Interviewer: The target is primosomal replication protein N from Chitinibacteraceae: MPDRNKAVLGGTLIELPALRYTPAGIPVQHCVISHESSQQENGKLRQVIVEVEAVAVGPTGQAISRLTTGQQLKVRGFFAAAGQRQRRRLVLHINEFELLN

The starting minibinder is: GELDKIVELLREFFKGEKNVKDLKLSASGNKVKATFVIEDEEDEHDATVILDVKTGKVEDSPYYNKPLFDRAYDLSHAFIKKSKKWAKELGLDQ

The two are predicted to dock like this:
């Protein structure tokens, strides 16, 4: 089914700008999650370092706004483009999260 | 309809806005609606905002591109503020 778009990422919250609201009062929380791990690729370990732009809209955004940078979390959501002209730049839309510590 | 005067005033207000394109203003029932595109050198985003002039209720679309987020919301707030002002002045908010 080509409509599947699901992502899971574990990492550390490294940017948490001020919570914003749409004019209709919908919370929008942008953040950046840093991920570091060793992954198996073609029989060898590869060190992975990546910083992922993310956004959470609505109650999930409100909940994330209460976190602080440095907290470790696992997020679940889907990918979307950063903009109509930047379809290769991904933003992770967070549907749910849990703290890891 | 009754909100056509507000739409005319909104068209004039937005006429000088340089970083907005594809602006569409309309009214239906007690609601005024704006759709527009906010852009910069790197990107563009569609925006939708609807105000019910009787209730003051707002419907909109969230953005996630931070540089355009602030500009889109500033313009949406201006749309809401002017629409409320003119609805009150024309007696259409009751």
């Amino acid at each position: 089914m080509p409509d599947r778009n699901k992502a899971v990422l574990g990492g550390t919250l490294i940017e948490l700008p001020a919570l914003r609201y749409t004019p209709a009062g919908i919370p929008v929380q942008h953040c950046v999650i840093s991920h570091e791990s060793s992954q198996q690729e073609n029989g060898k370990l590869r060190q992975v370092i990546v910083e992922v732009e993310a956004v959470a809209v609505g109650p999930t955004g409100q909940a994330i706004s209460r976190l602080t940078t440095g907290q470790q979390l696992k997020v679940r959501g889907f990918f979307a483009a950063a903009g109509q002209r930047q379809r290769r730049r991904l933003v992770l839309h967070i549907n749910e999260f849990e703290l890891l510590n | 309809g009754e909100l056509d005067k507000i739409v005319e005033l909104l068209r004039e207000f937005f006429k000088g806005e340089k970083n907005v394109k594809d602006l569409k203003l309309s009214a239906s029932g007690n609601k005024v609606k704006a759709t527009f595109v906010i852009e910069d050198e790197e990107d563009e985003h569609d925006a939708t905002v609807i105000l019910d002039v009787k209730t003051g209720k707002v419907e909109d679309s969230p953005y996630y591109n931070k540089p355009l987020f602030d500009r889109a919301y500033d313009l949406s707030h201006a749309f809401i503020k002017k629409s409320k002002k003119w609805a009150k002045e024309l007696g259409l908010d009751q």

Every structure here is a computed model, and every binding outcome is a prediction rather than a measurement.

Would binder mutant E44K with D46F bind better or worse than the start?

Designer: Worse, by prediction. On binder strand 3, E44 forms a salt bridge with target R85, while D46 grazes target Q84. Lysine may repel that arginine, but the mutant cannot be placed reliably, and either substitution could be responsible.

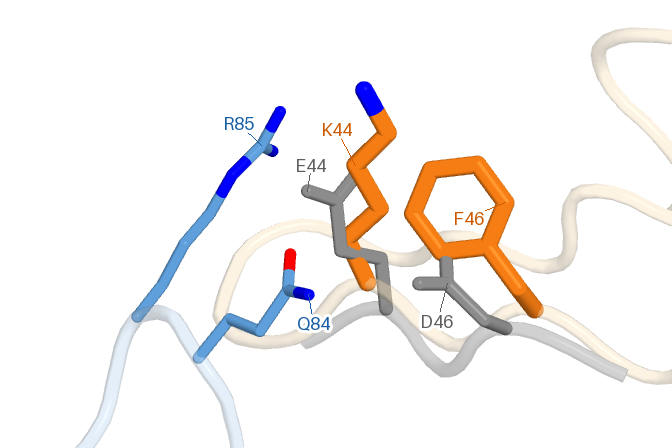
E44K and D46F are shown near target Q84 and R85, with old side chains gray, new ones orange and target residues blue. Throughout, dashed lines are the polar contacts of just the one model drawn; some don't hold up in repeat predictions, and the text doesn't count them.

Interviewer: What's the effect of D60P with Y63K?

Designer: Strongly negative, as modelled. D60, on binder strand 4, hydrogen-bonds to target T22 and the backbone of A24, while binder loop residue Y63 has no lasting contact. Proline cannot supply those bonds and may distort the strand, though the mutant's placement is uncertain.

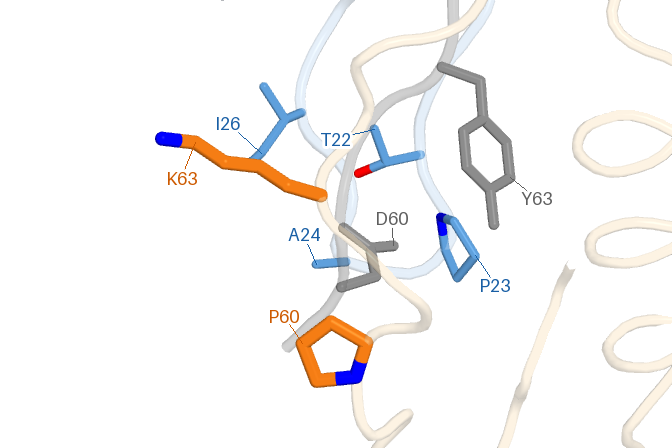
D60P and Y63K are shown with target T22, P23, A24 and I26.

Interviewer: Sum up the consequence of E41D, E42S and D60F.

Designer: Reduced predicted binding, with no dependable model of the complex. In the binder's loop, E41 has no stable partner and E42 only brushes target R85 and Q86. Losing binder D60's hydrogen bonds seems the likelier cause, but this mutant doesn't isolate it.

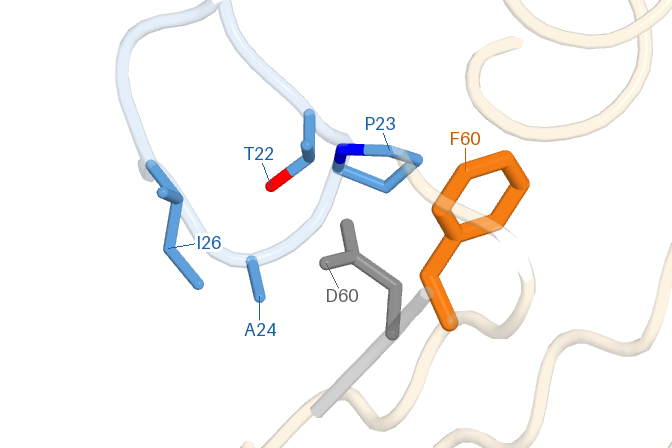
D60F is shown with target T22, P23, A24 and I26.

Interviewer: Would D60L alone bind better or worse?

Designer: Far worse, the prediction says. Leucine is roughly aspartate's size, but its side chain cannot hydrogen-bond to target T22 or A24. No convincing bound arrangement emerges, and I infer that this spot needs a small polar partner. The start remains the running best.

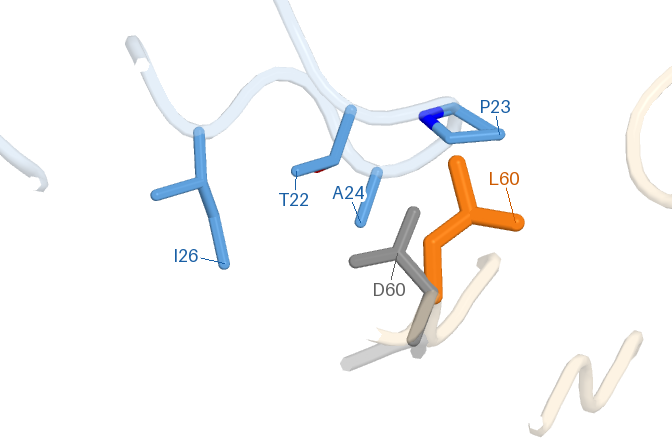
D60L is overlaid on the earlier design's pose beside target T22, P23, A24 and I26.

Interviewer: What effect does K66I have?

Designer: A positive one, as computed. The binder's loop lysine only skims target H30. Isoleucine rests against target H30 and V91, and its backbone hydrogen-bonds to that of A82. A branched hydrocarbon probably suits this partly nonpolar patch better than a flexible, charged side chain.

Elsewhere, binder D43 gains a hydrogen bond to target Q86 and binder D46 gains a backbone one to target Q84, while binder Y64 loses its backbone bond to target H30. K66I is carried forward.

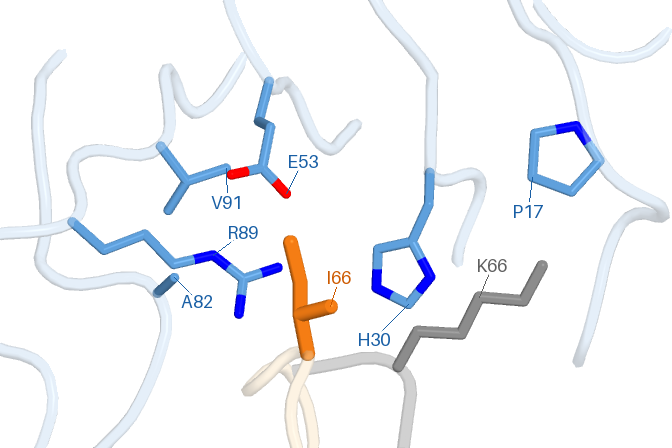
K66I is shown among target H30, E53, A82 and V91.

Interviewer: How would you summarise E44H?

Designer: Greatly reduced binding is predicted. Binder E44 now lies against target Q84 and R85. Histidine hydrogen-bonds to both but keeps close packing only with Q84, so covering R85 may matter more than adding polar bonds. The binder also loses D46's bond to target Q84 and Y64's contact with target V57.

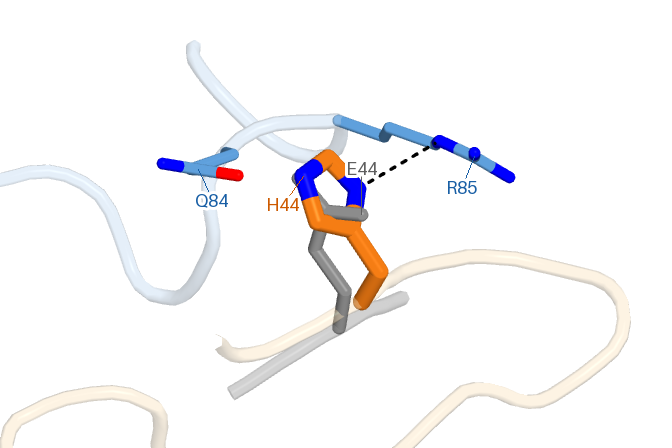
E44H is shown beside target Q84 and R85.

Interviewer: Is D46E better or worse than the running best?

Designer: Worse, as modelled. Binder D46 has a backbone hydrogen bond to target Q84, whereas glutamate holds no lasting contact. The charge is unchanged, so the extra length may fit poorly here.

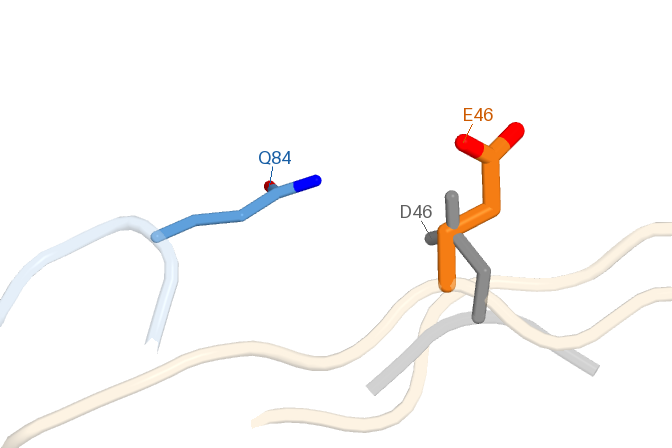
D46E is shown beside target Q84.

Interviewer: What's the effect of D43G, D60H and F69Y together?

Designer: Strongly negative in the prediction, and the binder shifts position. Its strand 3 residue D43 hydrogen-bonds to target Q86 and the backbone of Q84 and R85; glycine merely grazes Q86. Binder H60 keeps the bond to target T22 but loses the one to A24. On binder helix 2, F69 sits against target R20, V28 and H30, a patch that tyrosine leaves. New contacts, including a salt bridge from binder E42 to target R89, don't compensate, and no single substitution can be blamed.

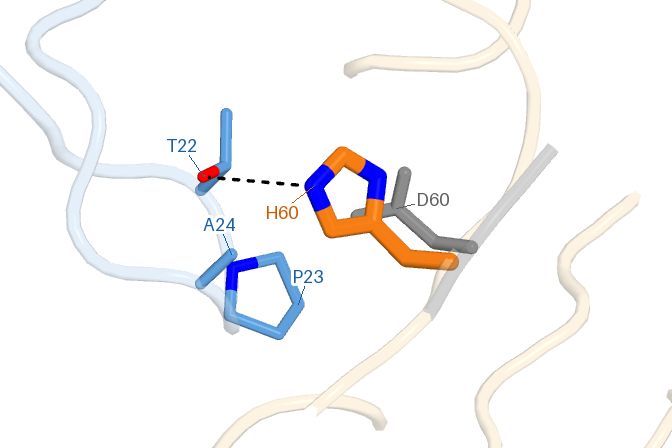
D60H is shown near target T22, P23 and A24, with the old binder overlaid on the new pose.

Interviewer: Sum up E44I for me.

Designer: Enhanced predicted binding. Like glutamate, isoleucine lies against target Q84 and R85, and it may better match the hydrocarbon portions of their side chains. The contacts alone don't explain the gain, since binder D43 and H77 lose packing against target Q86 and P23, respectively. Binder D46's bond to target Q84 goes too, so it appears dispensable. E44I joins K66I in the running best.

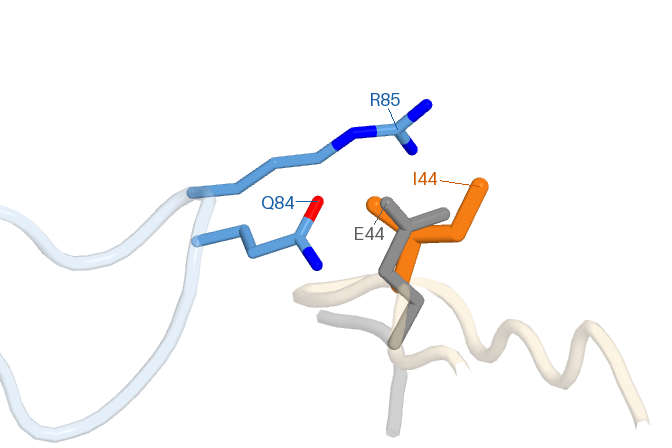
E44I is shown beside target Q84 and R85.

Interviewer: Would D43M bind better or worse?

Designer: Far worse, by prediction, with no reliable placement. Binder D43 nestles against target G83 and R85 and bonds to the backbone of Q84 and R85. A short carboxylate is well suited to accepting hydrogen bonds from a loop's backbone, a role methionine presumably cannot fill.

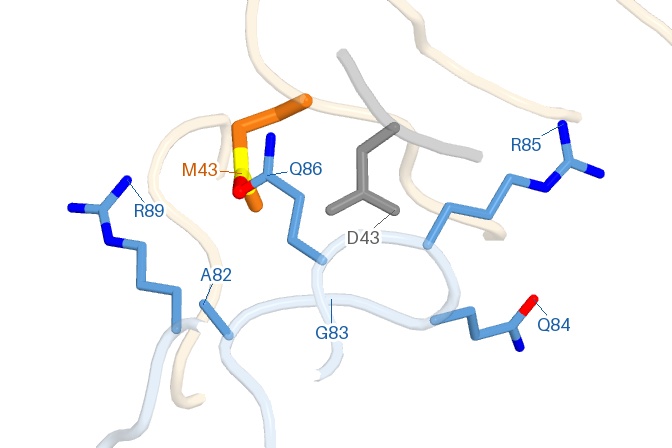
D43M is shown with target A82, G83, Q84, R85, Q86 and R89.

Interviewer: What effect does I66L with Y73I have?

Designer: A positive one, as computed. In the running best, binder I66 sits closely against only target V91. Leucine also reaches target H30, E53 and A82, with a backbone bond to A82. On binder helix 2, I73 keeps tyrosine's contact with target T22 but gives up P23.

Binder D46 also bonds to target Q84, and binder V49 and P67 meet target P23 and G83, respectively. Broader packing may explain the gain, though neither substitution is isolated. Both are kept.

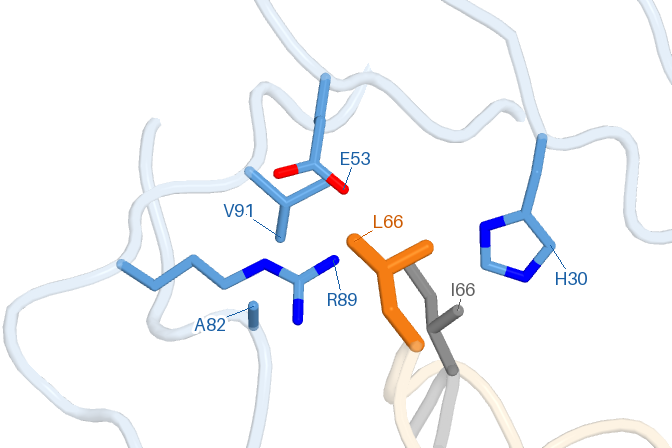
I66L is shown among target H30, E53, A82 and V91.

Interviewer: What's the consequence of L66I, S76A and I80V?

Designer: Enhanced binding is expected. Back at binder position 66, isoleucine keeps leucine's contacts except target E53. On binder helix 2, A76 touches target P23 as serine does, and V80 settles against that proline, which I80 only skims. Small nonpolar side chains may fit its ring better, but the credit can't be divided.

Binder Y64 also gains contact with target H93, while some contacts go, including binder V49's with target P23. All three substitutions are carried forward.

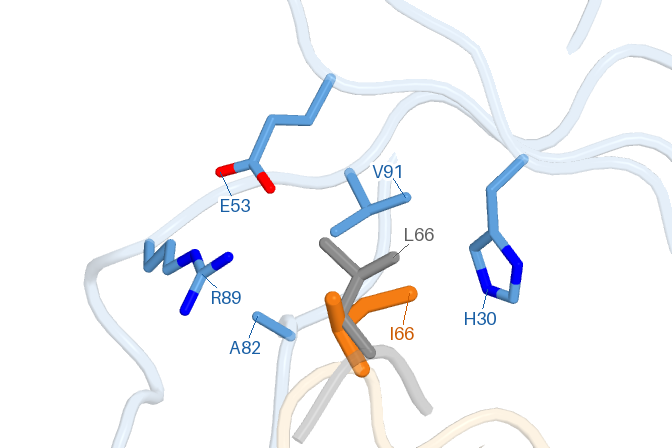
L66I is shown among target H30, E53, A82 and V91.

Interviewer: Would E42Q, D43Q and D74Y together do better or worse?

Designer: Far worse, as modelled. Binder position 42 stays at the fringe of the interface. Binder Q43 loses aspartate's hydrogen bonds to the target loop and just leans on Q86. On binder helix 2, D74 forms a salt bridge with target R20, while tyrosine finds no stable partner. Either loss could matter.

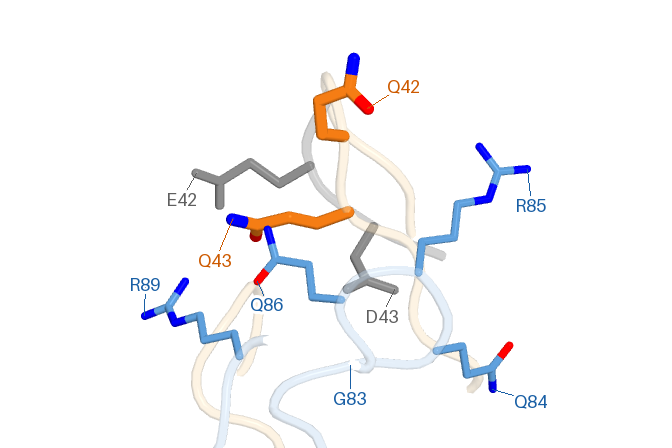
D43Q and E42Q are shown with target G83, Q84, R85, Q86 and R89.

Interviewer: What's the effect of F69Q?

Designer: Strongly negative, by prediction. Binder F69 spans target R20, V28 and H30, but glutamine holds none of them. The binder shifts, bringing its L68 to target V28 and H30. A flexible amide is probably a poor replacement for a broad nonpolar ring on these strands.

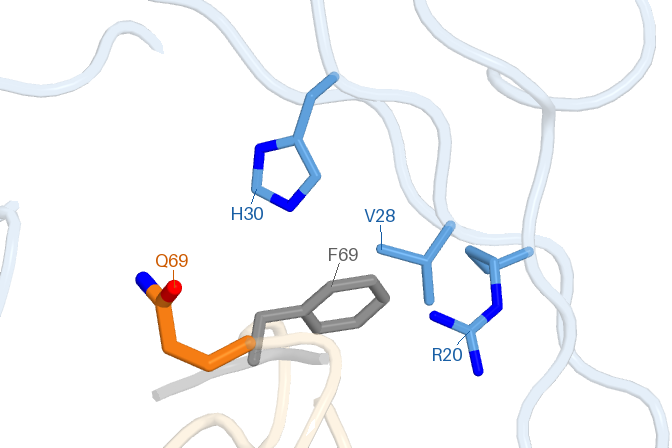
F69Q is shown with target R20, V28 and H30.

Interviewer: How would you summarise V58F?

Designer: Sharply reduced predicted binding. On binder strand 4, both side chains touch target P23 and A24. With phenylalanine, however, binder D60 loses its bond to the A24 backbone, and binder D43 loses packing against target Q84. The larger ring may crowd the target loop away from D60.

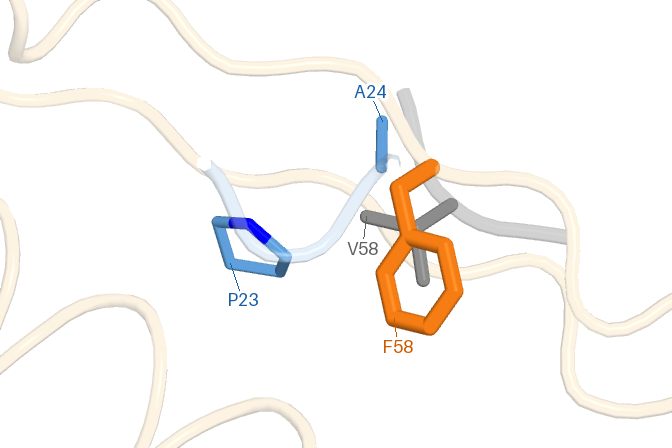
V58F is shown beside target P23 and A24.

Interviewer: Would F69D bind better or worse than the running best?

Designer: Far worse, as computed. Aspartate keeps none of the ring's contacts with target R20, V28 and H30, even though R20 offers an opposite charge. The binder moves, its D60 loses the bond to target A24, and its K21 approaches the similarly charged target R85. This again suggests that the patch needs nonpolar cover.

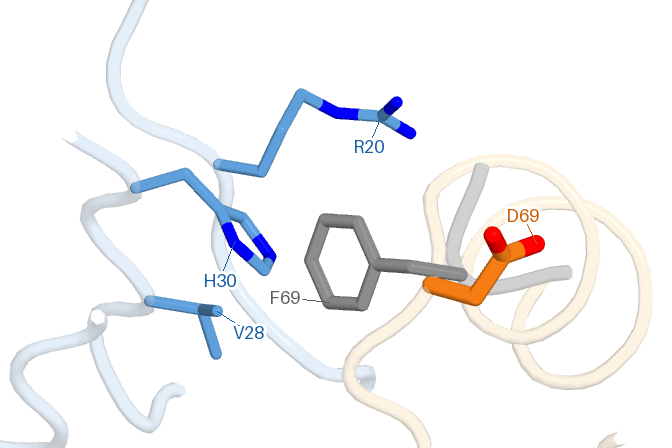
F69D is shown with target R20, V28 and H30.

Interviewer: Which design ranks best overall?

Designer: The one carrying E44I, K66I, Y73I, S76A and I80V. It is predicted to bind far better than the start, with a confidently modelled interface. Its sequence is: GELDKIVELLREFFKGEKNVKDLKLSASGNKVKATFVIEDEEDIHDATVILDVKTGKVEDSPYYNIPLFDRAIDLAHAFVKKSKKWAKELGLDQ

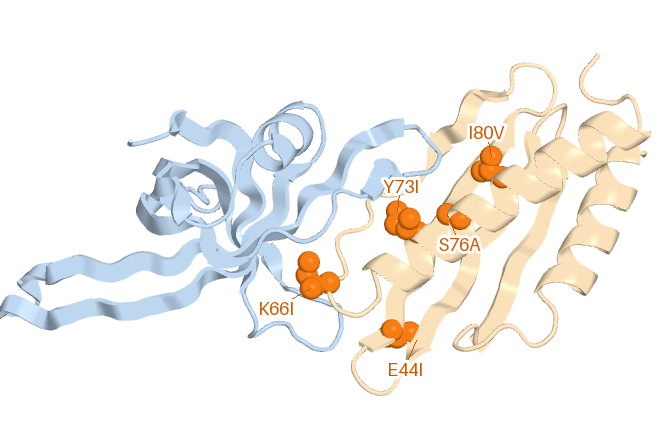
The whole final complex is shown with the target pale blue, the binder pale orange and side chains that differ from the start as orange spheres.

Interviewer: What does this target want from a binder?

Designer: The predictions favor aspartates at binder positions 43 and 60, hydrogen-bonding to the target's Q84 to Q86 loop and to T22 and A24, respectively. They also favor nonpolar packing: binder I44 against target Q84 and R85, isoleucine or perhaps leucine at 66 against target H30, A82 and V91, and binder F69 across target R20, V28 and H30.

Around target T22 and P23, compact side chains fare well in binder V58, I73, A76 and V80, although support for the last three comes only from combined substitutions. Binder E39 adds a salt bridge to target R85, as binder D70 and D74 do to target R20, but none is tested alone.

The predictions argue against replacing the aspartates at binder positions 43 and 60, putting histidine at 44, lengthening D46, adding a bulky ring at 58, or trading F69 for a polar or charged residue.